Side-chain changes in a minibinder directed at Flavihumifacter DinB

A helical protein surface that mixes aliphatic side chains with amides and charged groups poses a problem of balance, since a partner must cover the nonpolar atoms without depriving the polar ones of hydrogen bonds. The site examined here, on damage-inducible protein DinB from an unclassified Flavihumibacter, was such a surface, and its partner was a 94-residue minibinder. All structures were modelled, and every verdict on binding was a prediction drawn from them rather than a measurement.

The target sequence was: MKQLLQDYATYHHWANQLLGQKIAEQDSALWTREIPVSFPSLHKTLTHIWDADRAWWNRLKKEPDTGPFPAFEGDIAEALGQLLVQNEQLIKWIADQEESQLNATLKYVNWKGIPFEQPIAHVLLHIFSHGSYHRGQLVNMLRALGVENIPQTDFIVWARMK

The starting binder sequence was: MKEKYEELMERAKNAKTVEEREAVMLDVLSFGREIVEKIRKIDSKEEAKELHDYFADLSIEVAEKVKNNKKLRQIFAREYVKILFQIPELEAQL

The predicted pose of the binder on its target:
């Protein structure tokens, strides 16, 4: 189990970096361009991935700032830098845990004050699957905006290169 | 480069004042730029990965040390990605 979670955390970082880099290299006007679909822009979707990741990261670290976070108004490179270095921190954190710690329950309170309990392994799988869900939205937005050469971020693509 | 990595890691772990944290942050970023230039010149995927890992490990320490200082955190995040985005592309050519 631990090795699979380490692999997926490494994949999660890699996939965020590939799509994040593709987005960051676009003209900055494209980052905030609104698309009349369920998620309105590249900037908002990417910063949502970061918001969700850091909320869960702070819960895993037992730190108090678990959101909700104010809408991020800064440069997309700043959000990416914080997301990507935090993904590296998560990879290291998983490597430092024993199997029994990854199977243990995380108790937390959401931003509405409602208590929950989840296995840490399920929290990690949620972080990874949430990222994959929104990266799919980012790919669709990039295509709708006419961006070429969008990188493939399928897990198996990463796994073949490993 | 291993000696410089070890010196920077020790400084990063021991940095306490804002000045110490800013100084080591800037030196880690400078080292990351040196790593990029080194990777351009080598033909070993294994050596490139080792250098990449040096930058990643230092970046983890720096990010922790600057996380509560908004100015330093913003500077580090922006400069970190400029360096990071060059490394996988160079590694893929090896």

The binder faced the target with its third and fourth helices. Each step was made on, and compared with, the current lead, initially the starting design.

As a result of p.Ile60Asn, the first step, predicted affinity decreased. In the binder's third helix, Ile60 had rested against target Glu88, Gln89 and Lys92. Asparagine kept Glu88 and Gln89, making a backbone hydrogen bond with the latter, but lost Lys92, while binder Ala56 came against Glu88. The carbon stems of these polar residues probably suited a nonpolar neighbour better.

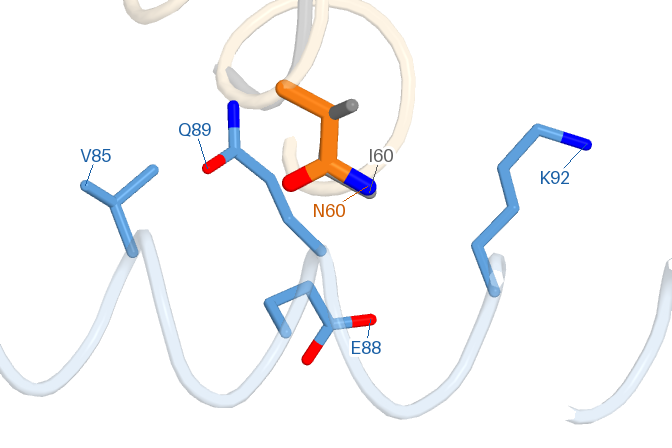
The p.Ile60Asn change, with the old side chain in gray, the new one in orange, and target Val85, Glu88, Gln89 and Lys92 in blue. In every panel, a dashed line is a polar contact in that particular model; the description keeps to bonds found in a majority of the models.

The sequence containing p.Ile60Arg was predicted to bind far more loosely. The variant could not be placed reliably, so nothing showed what replaced the isoleucine contacts. A long cation may have been hard to accommodate beside target Lys92, despite the nearby Glu88.

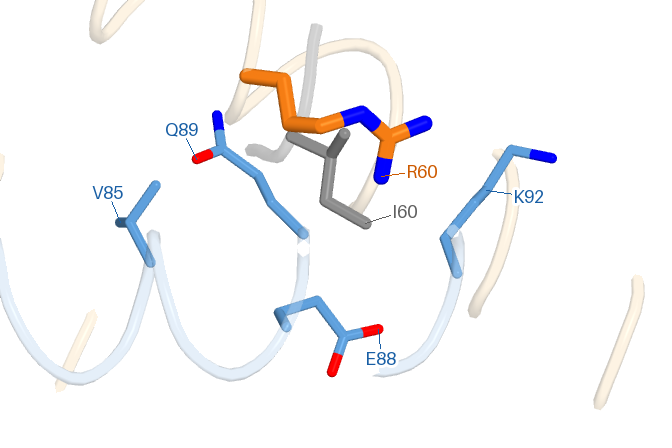
The p.Ile60Arg change beside target Val85, Glu88, Gln89 and Lys92.

After p.Arg73Lys, p.Gln74Met and p.Ala77Glu, modelled binding deteriorated sharply. In the current lead's fourth helix, Arg73 met target Gln82, Gln74 hydrogen-bonded to target Glu78, and Ala77 lay over target Glu78 and Gly81. No dependable arrangement emerged for the variant. Repulsion between the new glutamate and Glu78 was plausible, but could not be separated from the other changes.

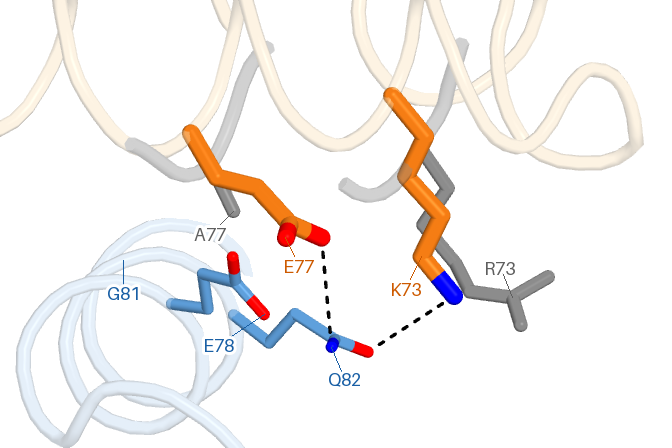
The p.Ala77Glu and p.Arg73Lys changes near target Glu78, Gly81 and Gln82.

The computed affinity of the variant with p.Phe76Leu and p.Tyr80Arg fell steeply. Binder Phe76 had only grazed target Val85, whereas Tyr80 had covered target Gly81, Leu84 and Val85. Glycine leaves room on a helix for a flat ring, and exchanging that ring for a charge may have been costly, although the changes came together and the variant's placement was uncertain.

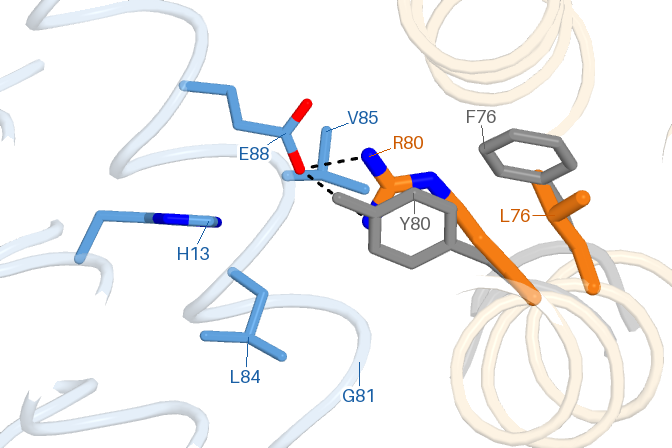
The p.Tyr80Arg and p.Phe76Leu changes with target His13, Gly81, Leu84, Val85 and Glu88.

In the predictions, p.Glu64Gly appeared to compromise binding severely. Binder Glu64 had sat near the similarly charged target Glu63; glycine made no lasting contact, and binder Phe85 lost its contact with target Leu84. Relieving repulsion would ordinarily help, so the local contacts did not explain the result. Glycine may have destabilized the third helix.

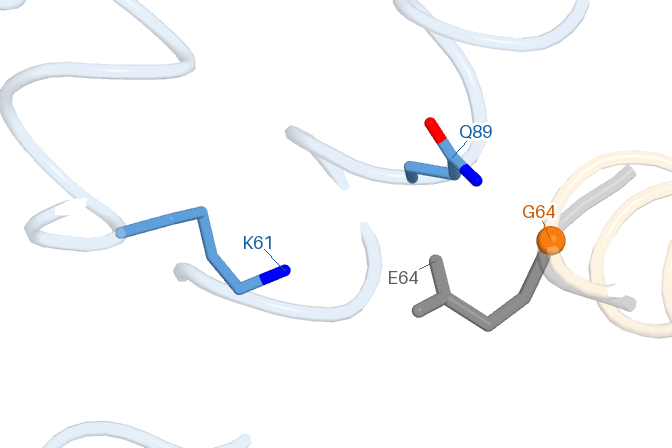
The p.Glu64Gly change with target Lys61 and Gln89.

Introduced into the current lead, p.Val81Trp was a major setback for predicted binding. Valine had nestled against target Ala77 and Leu80. Tryptophan kept Leu80 but exchanged Ala77 for target Gln21 and Ala24, and binder Tyr80 gained a hydrogen bond to target Glu88. The bulky indole perhaps reached these new neighbours at the expense of a well-seated helix.

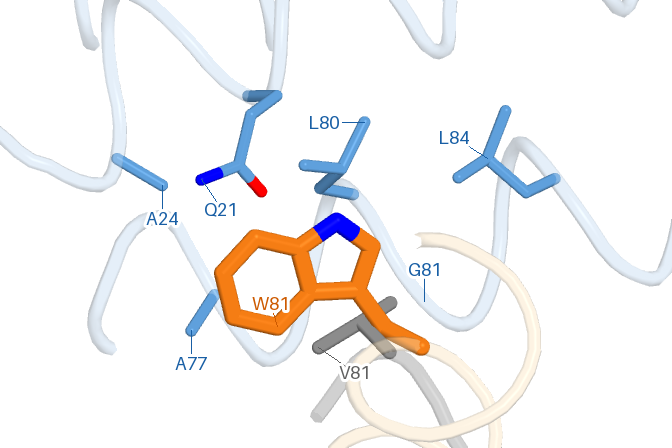
The p.Val81Trp change among target Gln21, Ala24, Ala77 and Leu80.

With p.Ala77Ser, predicted affinity held about level. Serine met target Glu78 and Gly81 just as alanine had, while binder Glu64 no longer lay near target Glu63. The small hydroxyl seemed tolerated without adding anything useful, and the starting design remained the current lead.

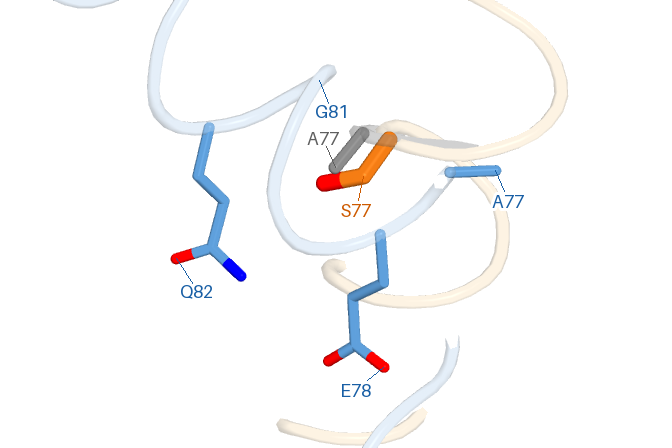
The p.Ala77Ser change opposite target Ala77, Glu78, Gly81 and Gln82.

The sequence containing p.Ala56Val, p.Ile60Leu and p.Glu64Asp was expected to bind more loosely. Val56 leaned on target Glu88, which alanine had scarcely reached. Leu60 kept Glu88 and met target Val85, but gave up Gln89 and Lys92. Asp64 had no persistent partner, ending the approach to target Glu63, and binder Tyr80 lost target Gly81. Leucine's different branching may have fitted less well, though no change was isolated.

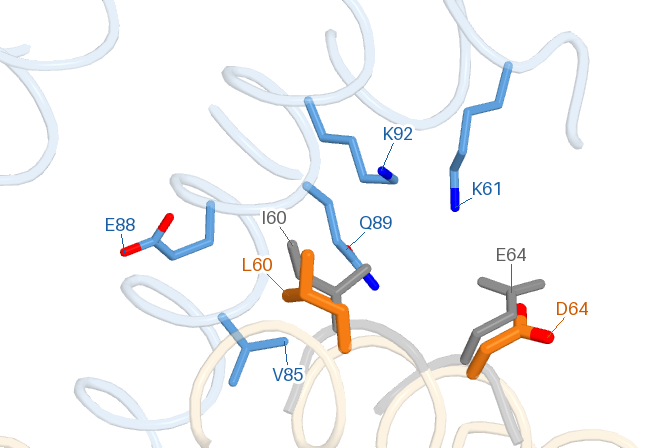
The p.Ile60Leu and p.Glu64Asp changes with target Lys61, Val85, Glu88, Gln89 and Lys92.

Following p.Glu64Lys, p.Tyr80Arg and p.Pro88Ile, computed binding deteriorated greatly. The step replaced the acid near target Glu63, the ring over target Gly81, Leu84 and Val85, and a proline that brushed target Gln17. The new contacts could not be established. Arg80 had now appeared in two poorly placed variants, which cast suspicion on it without proving it responsible.

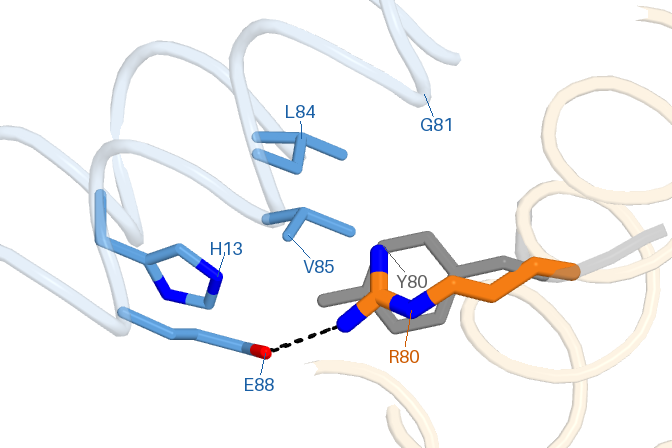
The p.Tyr80Arg change facing target His13, Gly81, Leu84, Val85 and Glu88.

The p.Gln74Ser variant's predicted affinity increased, and it became the current lead. Serine, like glutamine, touched target Glu78 and hydrogen-bonded to it, so the contacts alone did not account for the gain. A shorter side chain may have sacrificed less freedom in making the bond.

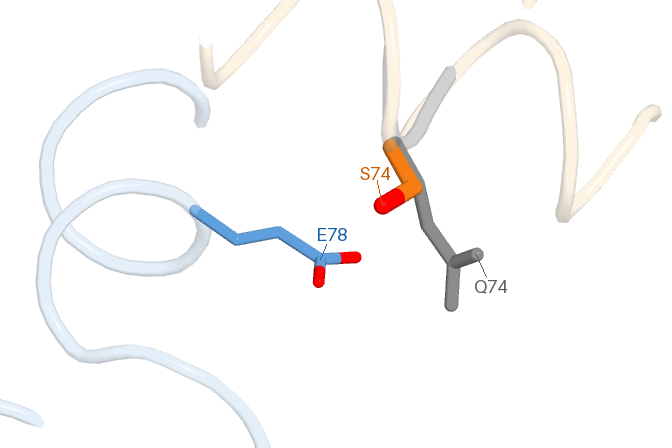
The p.Gln74Ser change beside target Glu78.

As modelled, p.Ala77Lys with p.Tyr80His appeared to weaken binding drastically. The alanine had adjoined target Glu78 and Gly81, and the tyrosine the patch around target Val85, but the variant found no trustworthy position. Lysine could in principle have paired with Glu78. Partial burial of its charge, the smaller and more polar ring at position 80, or both might have outweighed that attraction.

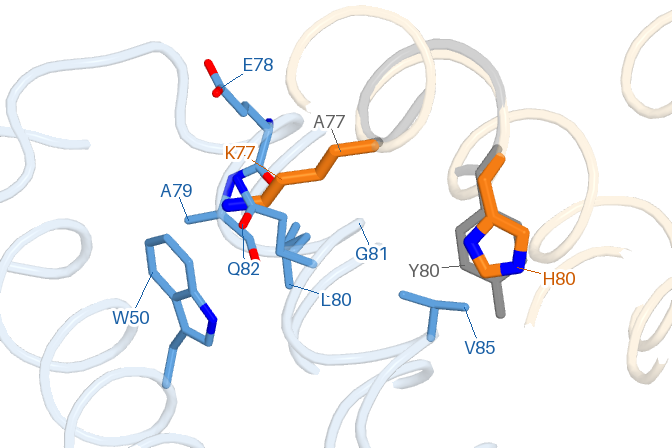
The p.Ala77Lys and p.Tyr80His variant laid onto the earlier design's pose, near target Glu78, Gly81, Gln82 and Val85.

Introduced together, p.Lys71Glu, p.Ala77Met and p.Phe85Asn improved predicted binding, and all were carried forward. Binder position 71 had no stable target contact before or after. Met77 retained alanine's contacts with target Glu78 and Gly81 and extended to Gln82 and Val85. Asn85 kept target Gln21 but surrendered phenylalanine's contacts with target Gln17 and Leu84.

Elsewhere, binder Asp57 and Arg73 formed salt bridges with target Lys92 and Glu78, respectively, and binder Ala56 met target Glu88. Binder Glu64 and Lys67 disengaged from target Glu63, and Ile60 lost a backbone hydrogen bond with target Gln89. Methionine's flexible, nonpolar reach was a reasonable explanation, but its share of the gain was unresolved.

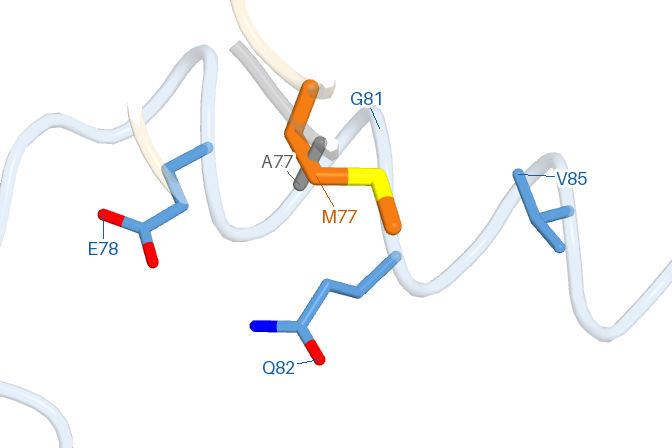
The p.Ala77Met change over target Glu78, Gly81, Gln82 and Val85.

As a result of p.Arg73Phe, p.Met77Gly and p.Asn85Ser, expected affinity dropped substantially. Phe73 traded the salt bridge to target Glu78 for contacts with target Trp50 and Gln82, including a backbone hydrogen bond to the latter. Gly77 only skimmed the target where methionine had lain, and Ser85 still met target Gln21. Among other shifts, binder Leu84 and Pro88 lost their interactions with target Gln17. Removing both a charge pair and nonpolar bulk probably cost more than the ring returned.

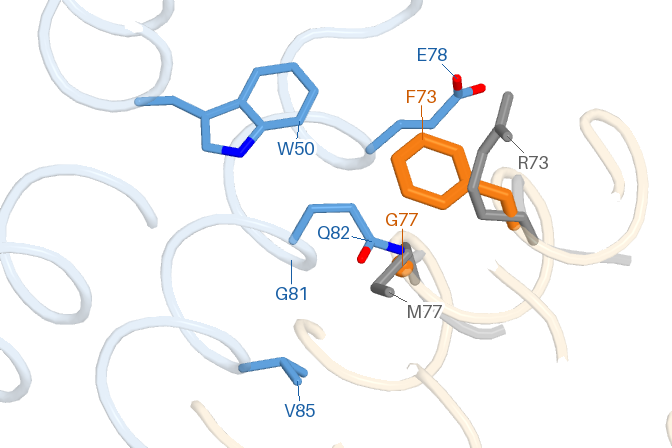
The p.Met77Gly and p.Arg73Phe changes with target Trp50, Glu78, Gly81, Gln82 and Val85.

The modelled affinity of the variant carrying p.Met77Val, p.Val81Ile and p.Ala92Leu decreased greatly. Val77 kept methionine's partners except target Val85, Ile81 added target Gly81 to Leu80, and Leu92 faintly reached target Met161, where alanine had lacked a partner. Binder Ser74 lost its hydrogen bond to target Glu78, although binder Glu64 and Arg78 gained polar links to target Gln89 and Asp75, respectively. Short, branched valine may have substituted poorly for methionine, but crowding at position 81 was also possible.

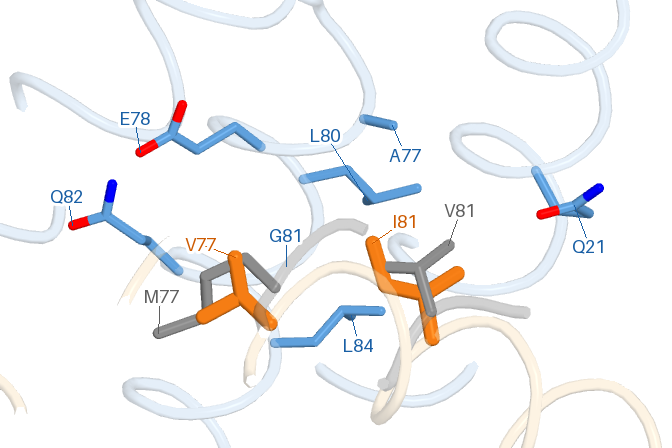
The p.Met77Val and p.Val81Ile changes near target Glu78, Leu80, Gly81 and Gln82.

By computation, p.His52Arg with p.Pro88Arg appeared to boost binding, and both entered the current lead. Histidine had hardly reached target Glu88, whereas the longer, reliably charged Arg52 formed a salt bridge with it. Binder Arg88 lay against target Gln17 and Leu18, as proline had. Binder Ala56 and Leu84 lost contact with target Glu88 and Leu84, respectively. The new charge pair offered the most evident explanation, although neither change was tested alone.

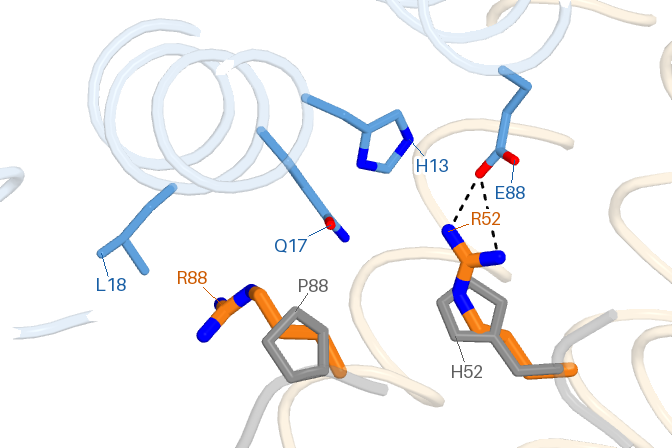
The p.Pro88Arg and p.His52Arg changes with target His13, Gln17, Leu18 and Glu88.

Introduced into this binder, p.Ala56Leu and p.Arg88Tyr were a setback for predicted binding. Leu56 pressed against target His13 and Glu88, where alanine had only grazed the latter. Tyr88 hydrogen-bonded to target His13 and touched Trp14 and Gln17, but left Leu18. Binder Arg52 lost its salt bridge, binder Asp57 approached the like charge of target Glu88, and binder Leu84 lost its backbone hydrogen bond with target Gln17. The added bulk seemed to have displaced more valuable polar interactions.

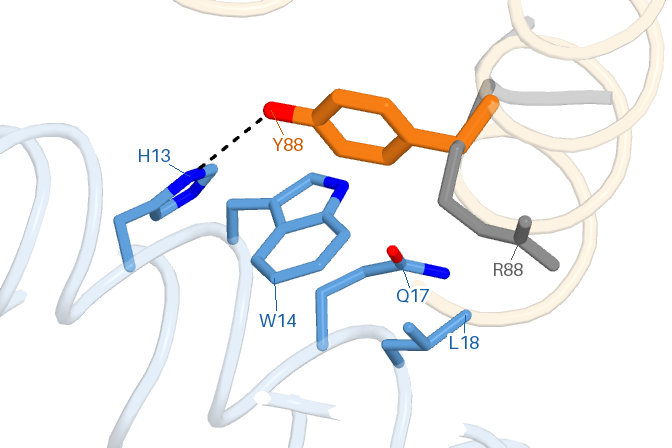
The p.Arg88Tyr change beside target His13, Trp14, Gln17 and Leu18.

The best design overall therefore carried p.His52Arg, p.Lys71Glu, p.Gln74Ser, p.Ala77Met, p.Phe85Asn and p.Pro88Arg. It was predicted to bind far better than the starting design, and its interface was modelled with confidence.

Its sequence was: MKEKYEELMERAKNAKTVEEREAVMLDVLSFGREIVEKIRKIDSKEEAKELRDYFADLSIEVAEKVKNNKELRSIFMREYVKILNQIRELEAQL

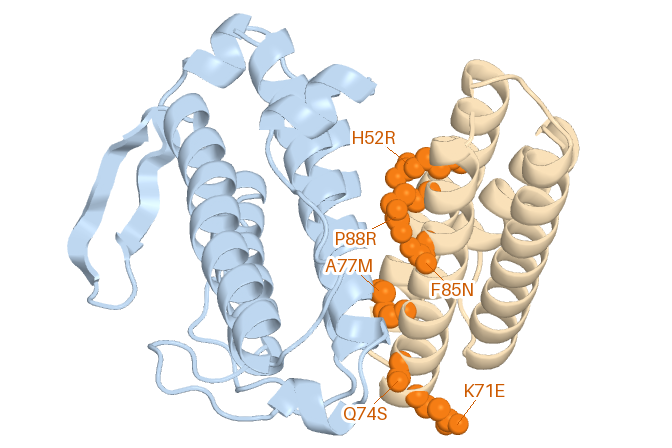
The whole final complex, with the target in pale blue, the binder in pale orange, and side chains that differ from the start as orange spheres.

The predictions favored a largely nonpolar centre: binder Met77 and Tyr80 across target Gly81 and Val85, a compact Val81 against target Leu80, and Ile60 along target Glu88, Gln89 and Lys92. Around it, they favored designs with complementary charges, pairing binder Arg52, Asp57 and Arg73 with target Glu88, Lys92 and Glu78, respectively. A short hydrogen-bond donor at binder position 74, also facing Glu78, was the only gain traced to a single change. Binder Asn85 and Arg88 covered the edge at target Gln21, Gln17 and Leu18, though their individual worth was unknown.

The predictions disfavored asparagine or arginine at binder position 60, glycine at 64 and tryptophan at 81. On the weaker evidence of combined changes, they also argued against replacing Tyr80, placing a charge at 77, shortening Met77, or adding bulk that disturbed the salt bridge to target Glu88.